Side-chain replacements in a minibinder against TsaE

The binder covers a surface of the tRNA threonylcarbamoyladenosine biosynthesis protein TsaE, from Actinomycetota, formed mainly by a long loop. This loop presents phenylalanines, small hydroxyl-bearing side chains and exposed backbone, with charged residues on helices nearby. The sequence used may represent a single domain of the protein.

Target: MSANGMVLTLKTLSEEQSAEVGAFLGGILEPGDVLCLEGGLGVGKTAFVRGLARGKGYKGFVTSPTFTIINQYPEIGLCHVDAYRLTCARELLEVGIEEFLCGEWVCAVEWAARVRGALPDRALEVRLTFGAGEDERLLEIAAAAGWDGRWRDIEERLCRYA

Starting design, a helical minibinder of 82 residues: NEEEREYTAKELDLFDKVLLESGEKAAKEYGYSYKEASAFVRFLQENRRYLIKLRDGYLAGDESVLEEVLEEFREDEERKRR

Predicted structure:
Amino acid sequence: MSANGMVLTLKTLSEEQSAEVGAFLGGILEPGDVLCLEGGLGVGKTAFVRGLARGKGYKGFVTSPTFTIINQYPEIGLCHVDAYRLTCARELLEVGIEEFLCGEWVCAVEWAARVRGALPDRALEVRLTFGAGEDERLLEIAAAAGWDGRWRDIEERLCRYA
Amino acid sequence: NEEEREYTAKELDLFDKVLLESGEKAAKEYGYSYKEASAFVRFLQENRRYLIKLRDGYLAGDESVLEEVLEEFREDEERKRR
């Protein structure tokens, strides 16, 4: 929960709708931004990032970085991280995340809580949980200070999922 | 054309499972270091036809497909060094 009250709770009825939310955020995120994704196994974090990449204009094949830990999409300046197999922030630093945190990349980090010490404090947070229906998801989007200028657009565009 | 069509989210989840399992098998069964296995997984991500072949082998229970695709990877690595 954001201390600044910038929190939006959404409901999506399919993975495609969740990817649509991701795609909108892909169009909003700027180099230097970090998006932290949380949620249990199978909830749809990677599908959300596929949507995000699509929103940034990526046409290629977006696949999970669970094994590789970091996948790069330099055409769109996207760094996609999955910290599932990591135990601490030092392990993420050791695989080289710092070069992607220098302001030229958007970084989307799955299982971000495992490695939060390696990530900047100013991140956009997205938590996915299973909803009541089979394909239903609840998305909580929360922003820290520094997002005030973009938060209105986030609320206005995504309120239809609330 | 399997390389060019759009896949559903569930189909993409299967590709992700195959990627993870193939990387793990390369490391555990074929003696690849983590760096080598990661390079192999990136090769699959960049060469959709081989990832599709591995998905089909996985569905068919055909363990020989991984060996075939690893050989293609090794040949690709050799070409890049020239």

The binder's first helix runs from TsaE E15 and R50 along the loop to F67. Its second helix meets TsaE F67, T68 and I70, and its third lies against F61. All structures and changes in binding described here come from computation, not experiment. Each step makes one or more replacements in the best design so far, called the reference, and is judged against it.

1. R42M leaves predicted affinity about unchanged. The arginine, in the second helix, rests on TsaE T68 and hydrogen-bonds to the backbone of I70, whereas methionine only grazes T68. That hydrogen bond therefore seems to contribute little net stability. The reference keeps R42.

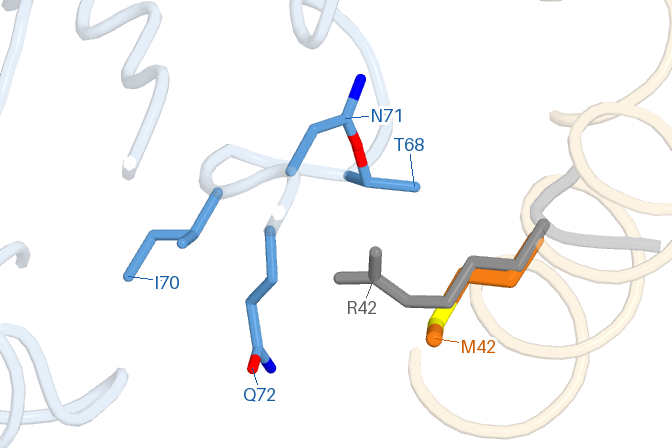
R42M near TsaE T68, I70, N71 and Q72, with the old side chain gray, the new one orange and target residues blue. The close-ups each come from a single predicted structure, whose polar contacts are dashed; the text goes by what most predictions agree on, which may be fewer bonds.

2. With L12Y, computed binding goes up, and the variant becomes the reference. Both side chains reach from the first helix to TsaE R50 and F61. A backbone hydrogen bond to R50 disappears, as does the salt bridge from binder D13 to R50. An aromatic ring may suit the neighboring guanidinium and phenyl groups well enough to outweigh these losses.

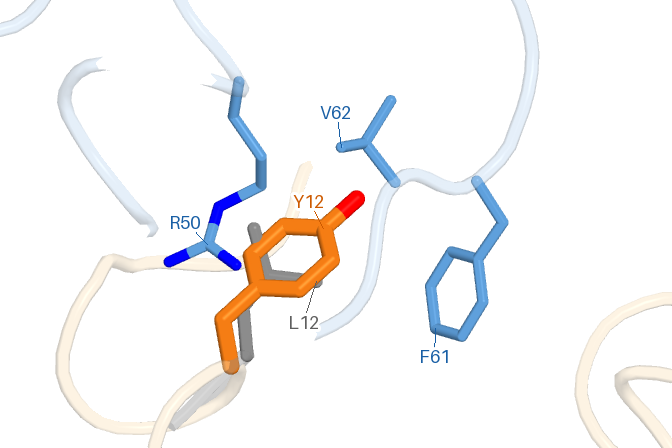
L12Y beside TsaE R50, F61 and V62.

3. L19T is predicted to destabilize the complex greatly and is discarded. Leucine in the first helix sits against TsaE T63, which the shorter, more polar threonine hardly reaches. Binder R48 gains a hydrogen bond to the target backbone at K59, while binder R42 loses its own at I70. Poorer nonpolar coverage of T63 is the likely cost.

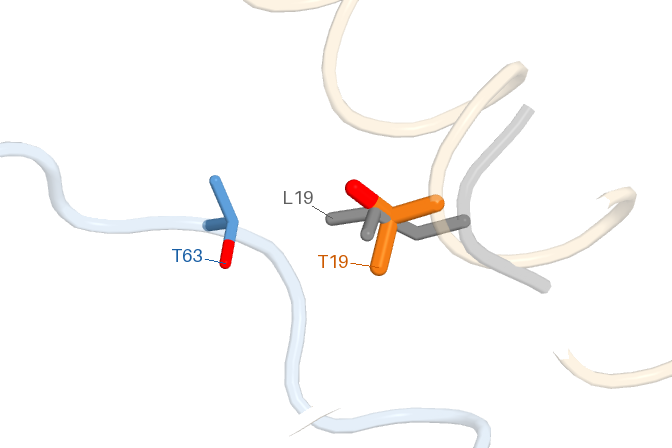
L19T opposite TsaE T63.

4. Predicted affinity increases with A27E, which is carried forward. Alanine at this first-helix position makes no lasting target contact, but glutamate extends to TsaE F67. The added packing may help, as may a negative charge near TsaE R85.

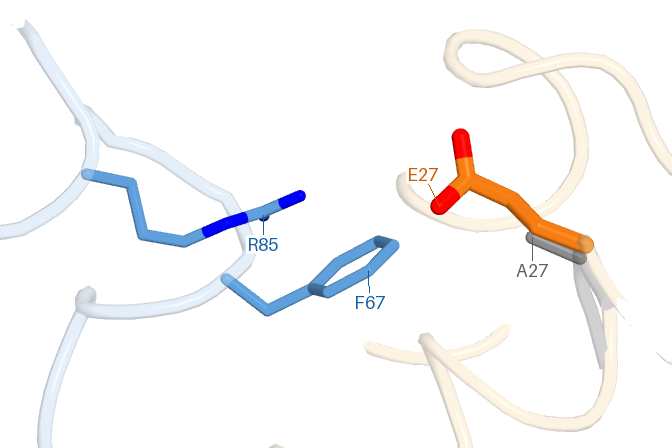
A27E with TsaE F67 and R85.

5. Y12Q is expected to reduce affinity, so tyrosine stays. In the current reference, Y12 touches TsaE T63 as well as R50 and F61, and glutamine gives up T63. Binder Y7 also leaves F61, and binder Y34 loses its hydrogen bond to the TsaE T68 backbone, suggesting that the ring helps seat the wider interface.

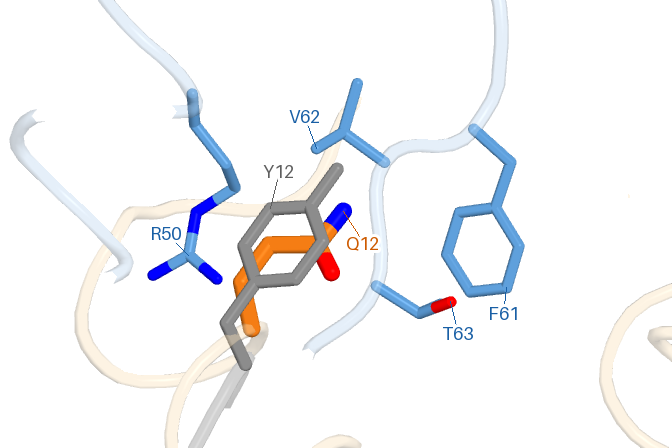
Y12Q among TsaE R50, F61, V62 and T63.

6. Y12N/Y34Q/V41N is computed to be strongly unfavorable and is not retained. Position 12 keeps only TsaE R50, and binder Y7 leaves F61. In the second helix, position 34 trades packing on TsaE F67 and hydrogen bonds to the loop backbone for a glancing contact with R85, while position 41 loses T68. A new hydrogen bond from binder Q45 to TsaE N71 apparently cannot offset the combined loss of packing.

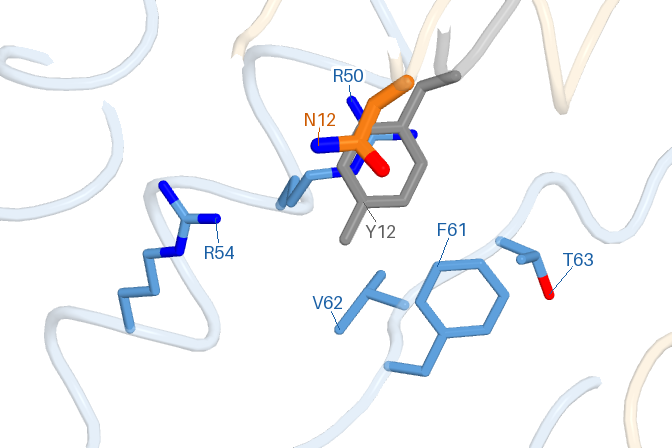
Y12N near TsaE R50, R54, F61 and T63.

7. Computed binding goes down with E4N/E27I/D76Y, leaving the reference unchanged. Isoleucine meets TsaE F67 as glutamate does, and binder positions 4, in the opening loop, and 76, in the fourth helix, stay off the interface. The contacts do not explain the decline, although lost charge near TsaE R85 is one possibility.

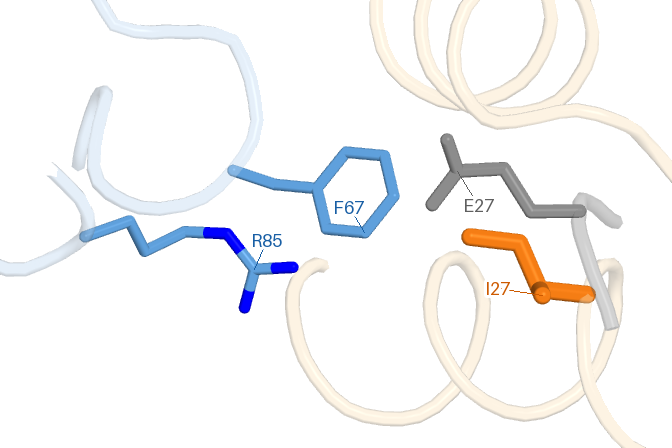
E27I beside TsaE F67 and R85.

8. A9V/E27L/R48N is predicted to destabilize the complex and is set aside. Valine in the first helix adds TsaE E16 to the existing E15 contact, leucine keeps F67, and asparagine in the third helix keeps F61. Binder Y34 loses its hydrogen bond to TsaE T68 but reaches R85, and binder D13 and S38 gain polar contacts. No clear cause emerges, though the charge at position 27 is again removed.

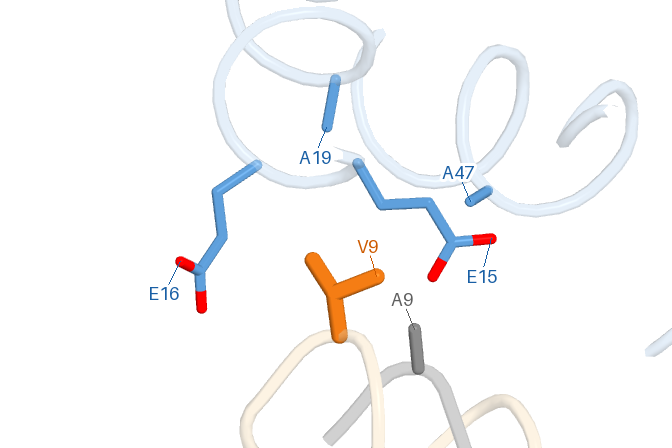
A9V near TsaE E15, E16, A19 and A47.

9. E24Y has little effect on computed binding and is not adopted. Tyrosine at this first-helix position preserves the contact with TsaE F67 and adds packing and a hydrogen bond with R85. These gains may merely balance the removal of a negative charge near that arginine.

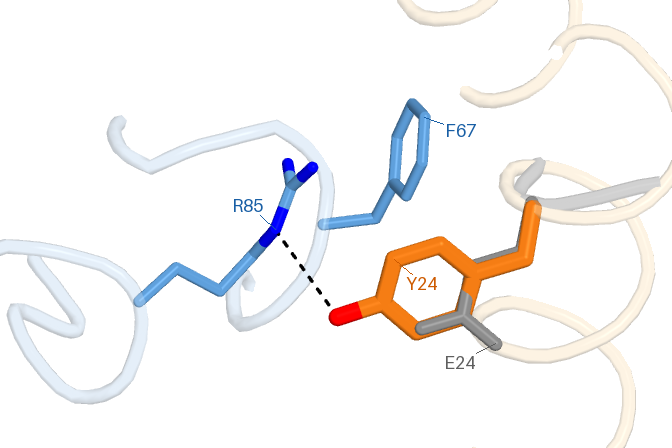
E24Y alongside TsaE F67 and R85.

10. With Y12E, predicted affinity decreases sharply, and the reference stands. Glutamate touches TsaE R50 but neither F61 nor T63, and binder Y7 and F15 also come away from F61. Although binder D13 regains its salt bridge to R50, charge pairing appears to be a poor substitute for enclosing the phenyl ring.

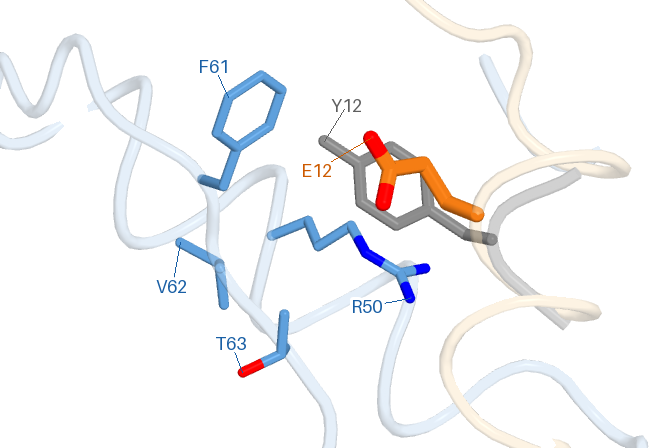
Y12E with TsaE R50, F61, V62 and T63.

11. A9V/D16E/L19W is expected to reduce affinity severely and is dropped. In the reference, these first-helix positions contact TsaE E15, S64 and T63 respectively, with D16 hydrogen-bonded to the S64 backbone. The variant cannot be placed reliably on the target, so its contacts are unknown. Larger side chains may crowd the loop.

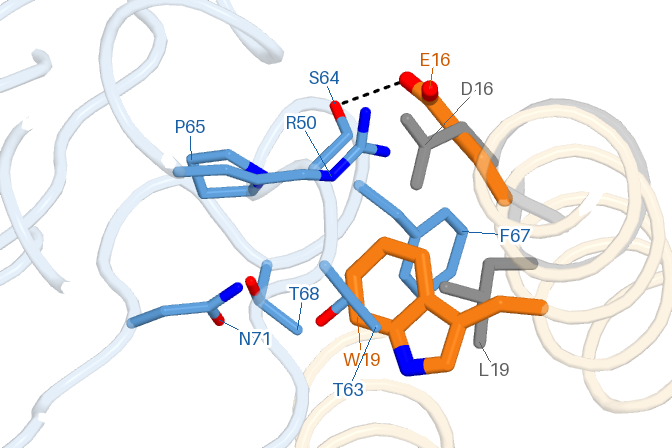
D16E/L19W near TsaE R50, T63, S64 and F67.

12. F15L/R42V/L51F is computed to be unfavorable and is not kept. Position 15 in the first helix and position 51 in the third still meet TsaE F61, and the new phenylalanine adds T63. Valine loses the arginine's contacts with TsaE T68 and I70. Since R42M gives up much the same without penalty, altered packing around F61 or valine's low helix propensity may matter more.

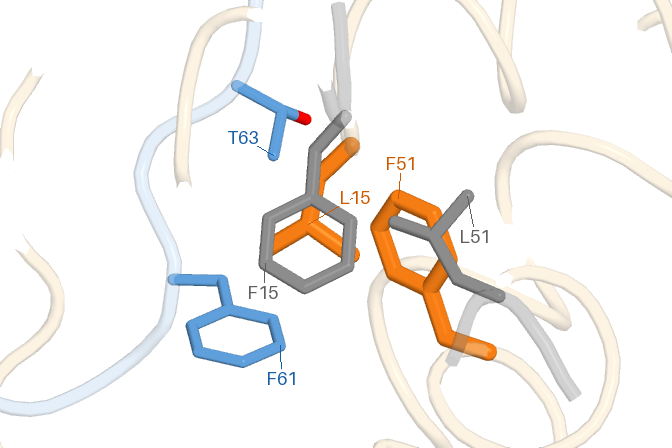
F15L/L51F around TsaE F61 and T63.

13. The binder replacement Y50L is computed to be roughly neutral. Neither side chain at this third-helix position engages the target consistently, which fits the outcome. The reference retains tyrosine.

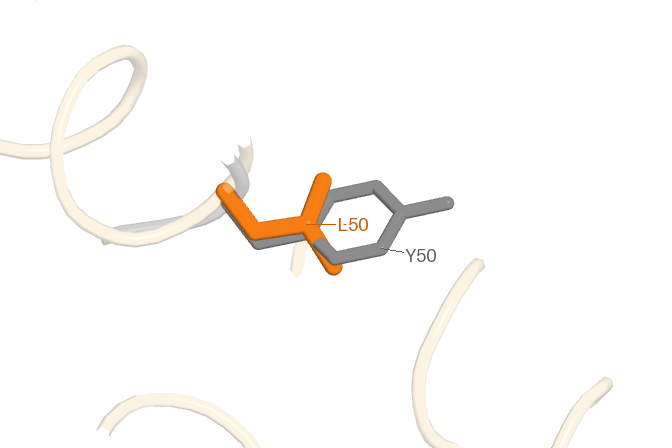
Binder Y50L, with no target residue close enough to draw.

14. Predicted affinity decreases with L20V, so leucine remains. From the first helix, leucine spans TsaE T66 and F67, whereas valine reaches only T66. Hydrophobic character alone seems insufficient here without the length to meet the ring.

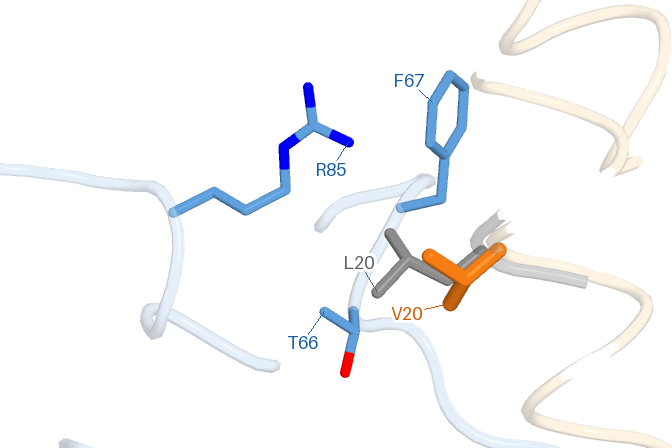
L20V near TsaE T66, F67 and R85.

15. A9E/S38A/L54V is predicted to stabilize the complex and becomes the reference. Glutamate keeps TsaE E15, adds A47 and forms a salt bridge with R50. Alanine in the second helix settles against TsaE F67, which serine only brushes, while position 54 in the third helix stays off the interface. Binder R42 gains a hydrogen bond to the TsaE T68 backbone, and binder E27 leaves F67. The salt bridge and the new packing are both plausible contributors, but neither is isolated.

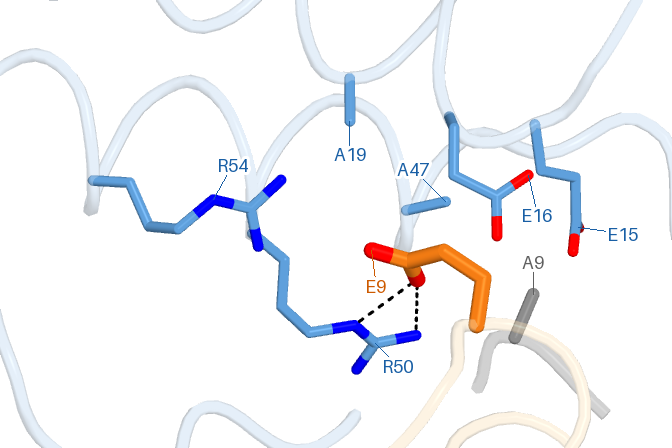
A9E among TsaE E15, E16, A47 and R50.

16. Computed binding goes down steeply with A37D/V41F/R48G, which is discarded. In the reference, A37 and V41 in the second helix lie against TsaE F67, V41 also meets T68, and binder R48 covers F61. No dependable binding arrangement is found for the variant. A charge against the ring, excess bulk beside it and a helix-weakening glycine could each contribute.

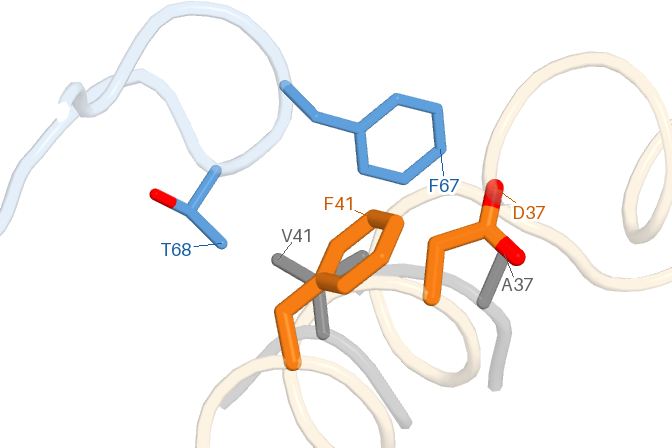
A37D/V41F near TsaE F67 and T68, with the variant laid onto the reference pose.

17. E9M/D16P/E24K is computed to be highly unfavorable, and the reference is retained. The original E9 and D16 form salt bridges with TsaE R50, D16 also bonds to the S64 backbone, and binder E24 touches F67. The variant's position on the target is uncertain. Removing these acids probably weakens charge complementarity, and proline may distort the first helix.

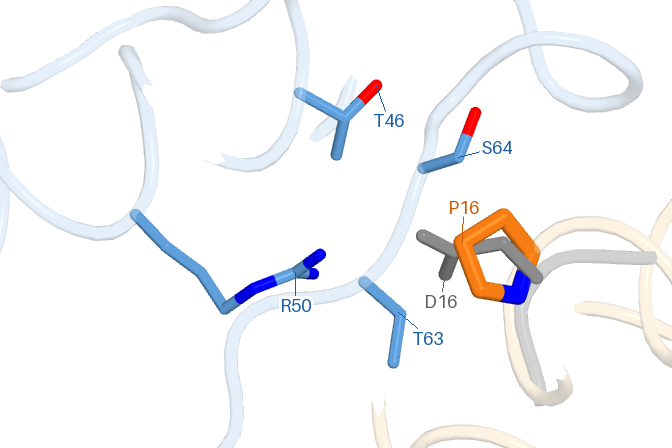
D16P near TsaE T46, R50, T63 and S64, with the variant laid onto the reference pose.

18. E9M/Y12Q/V54L is expected to reduce affinity and is not adopted. Methionine touches TsaE A47 and R50 without the salt bridge, glutamine hydrogen-bonds to R50 but leaves F61, and binder position 54 remains out of contact. Binder D13 and E27 recover contacts, while Y7, A38 and Q45 lose some. The decline agrees with that of Y12Q alone, though the other replacements may share in it.

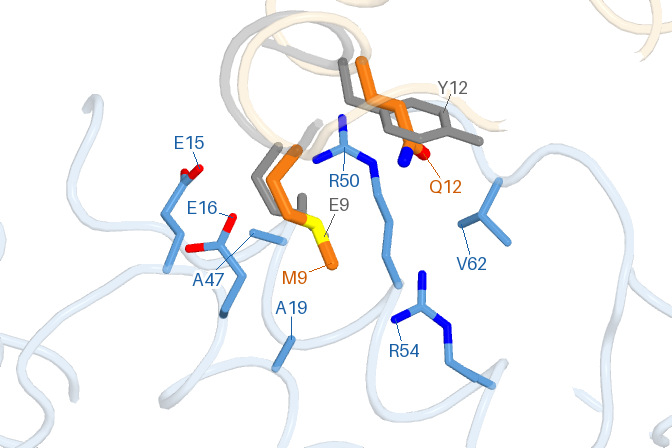
E9M/Y12Q near TsaE E15, A47, R50 and V62.

The best design overall is the reference from step 15. It carries A9E/L12Y/A27E/S38A/L54V and is predicted to bind far more strongly than the starting design, with a confidently modelled interface.

Final design: NEEEREYTEKEYDLFDKVLLESGEKAEKEYGYSYKEAAAFVRFLQENRRYLIKVRDGYLAGDESVLEEVLEEFREDEERKRR

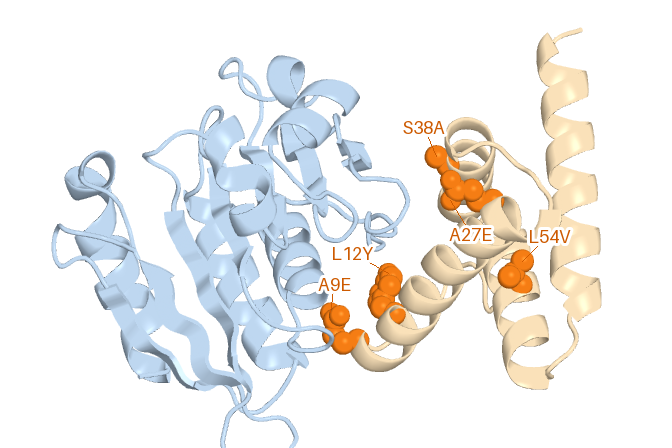
The final complex, with TsaE pale blue, the binder pale orange and side chains that differ from the start as orange spheres.

The predictions favor a binder that encloses both phenylalanines of the TsaE loop. Around F61 lie binder Y7, Y12, F15, R48 and L51, and tyrosine at position 12 is preferred to leucine, glutamine or glutamate. Around F67 lie binder L20, E24, Y34, A37, A38 and V41. Leucines at positions 19 and 20 appear to supply the reach needed for TsaE T63 and F67. An aromatic residue at 34 and small nonpolar residues at 37, 38 and 41 also seem suitable, though that evidence comes from combined replacements.

Beside this packing, the predictions favor acids facing the target's arginines: binder E9 and D16 pair with R50, and in the final model binder E27 pairs with R85. Binder D16, Y34, R42 and Q45 hydrogen-bond to the target backbone, although position 42 tolerates methionine, just as 24 tolerates tyrosine. They argue against shortening the leucines or exchanging the ring at position 12 for a smaller polar group and, less specifically, against combinations that put bulk, buried charge or helix-breaking residues where the binder's helices meet the loop.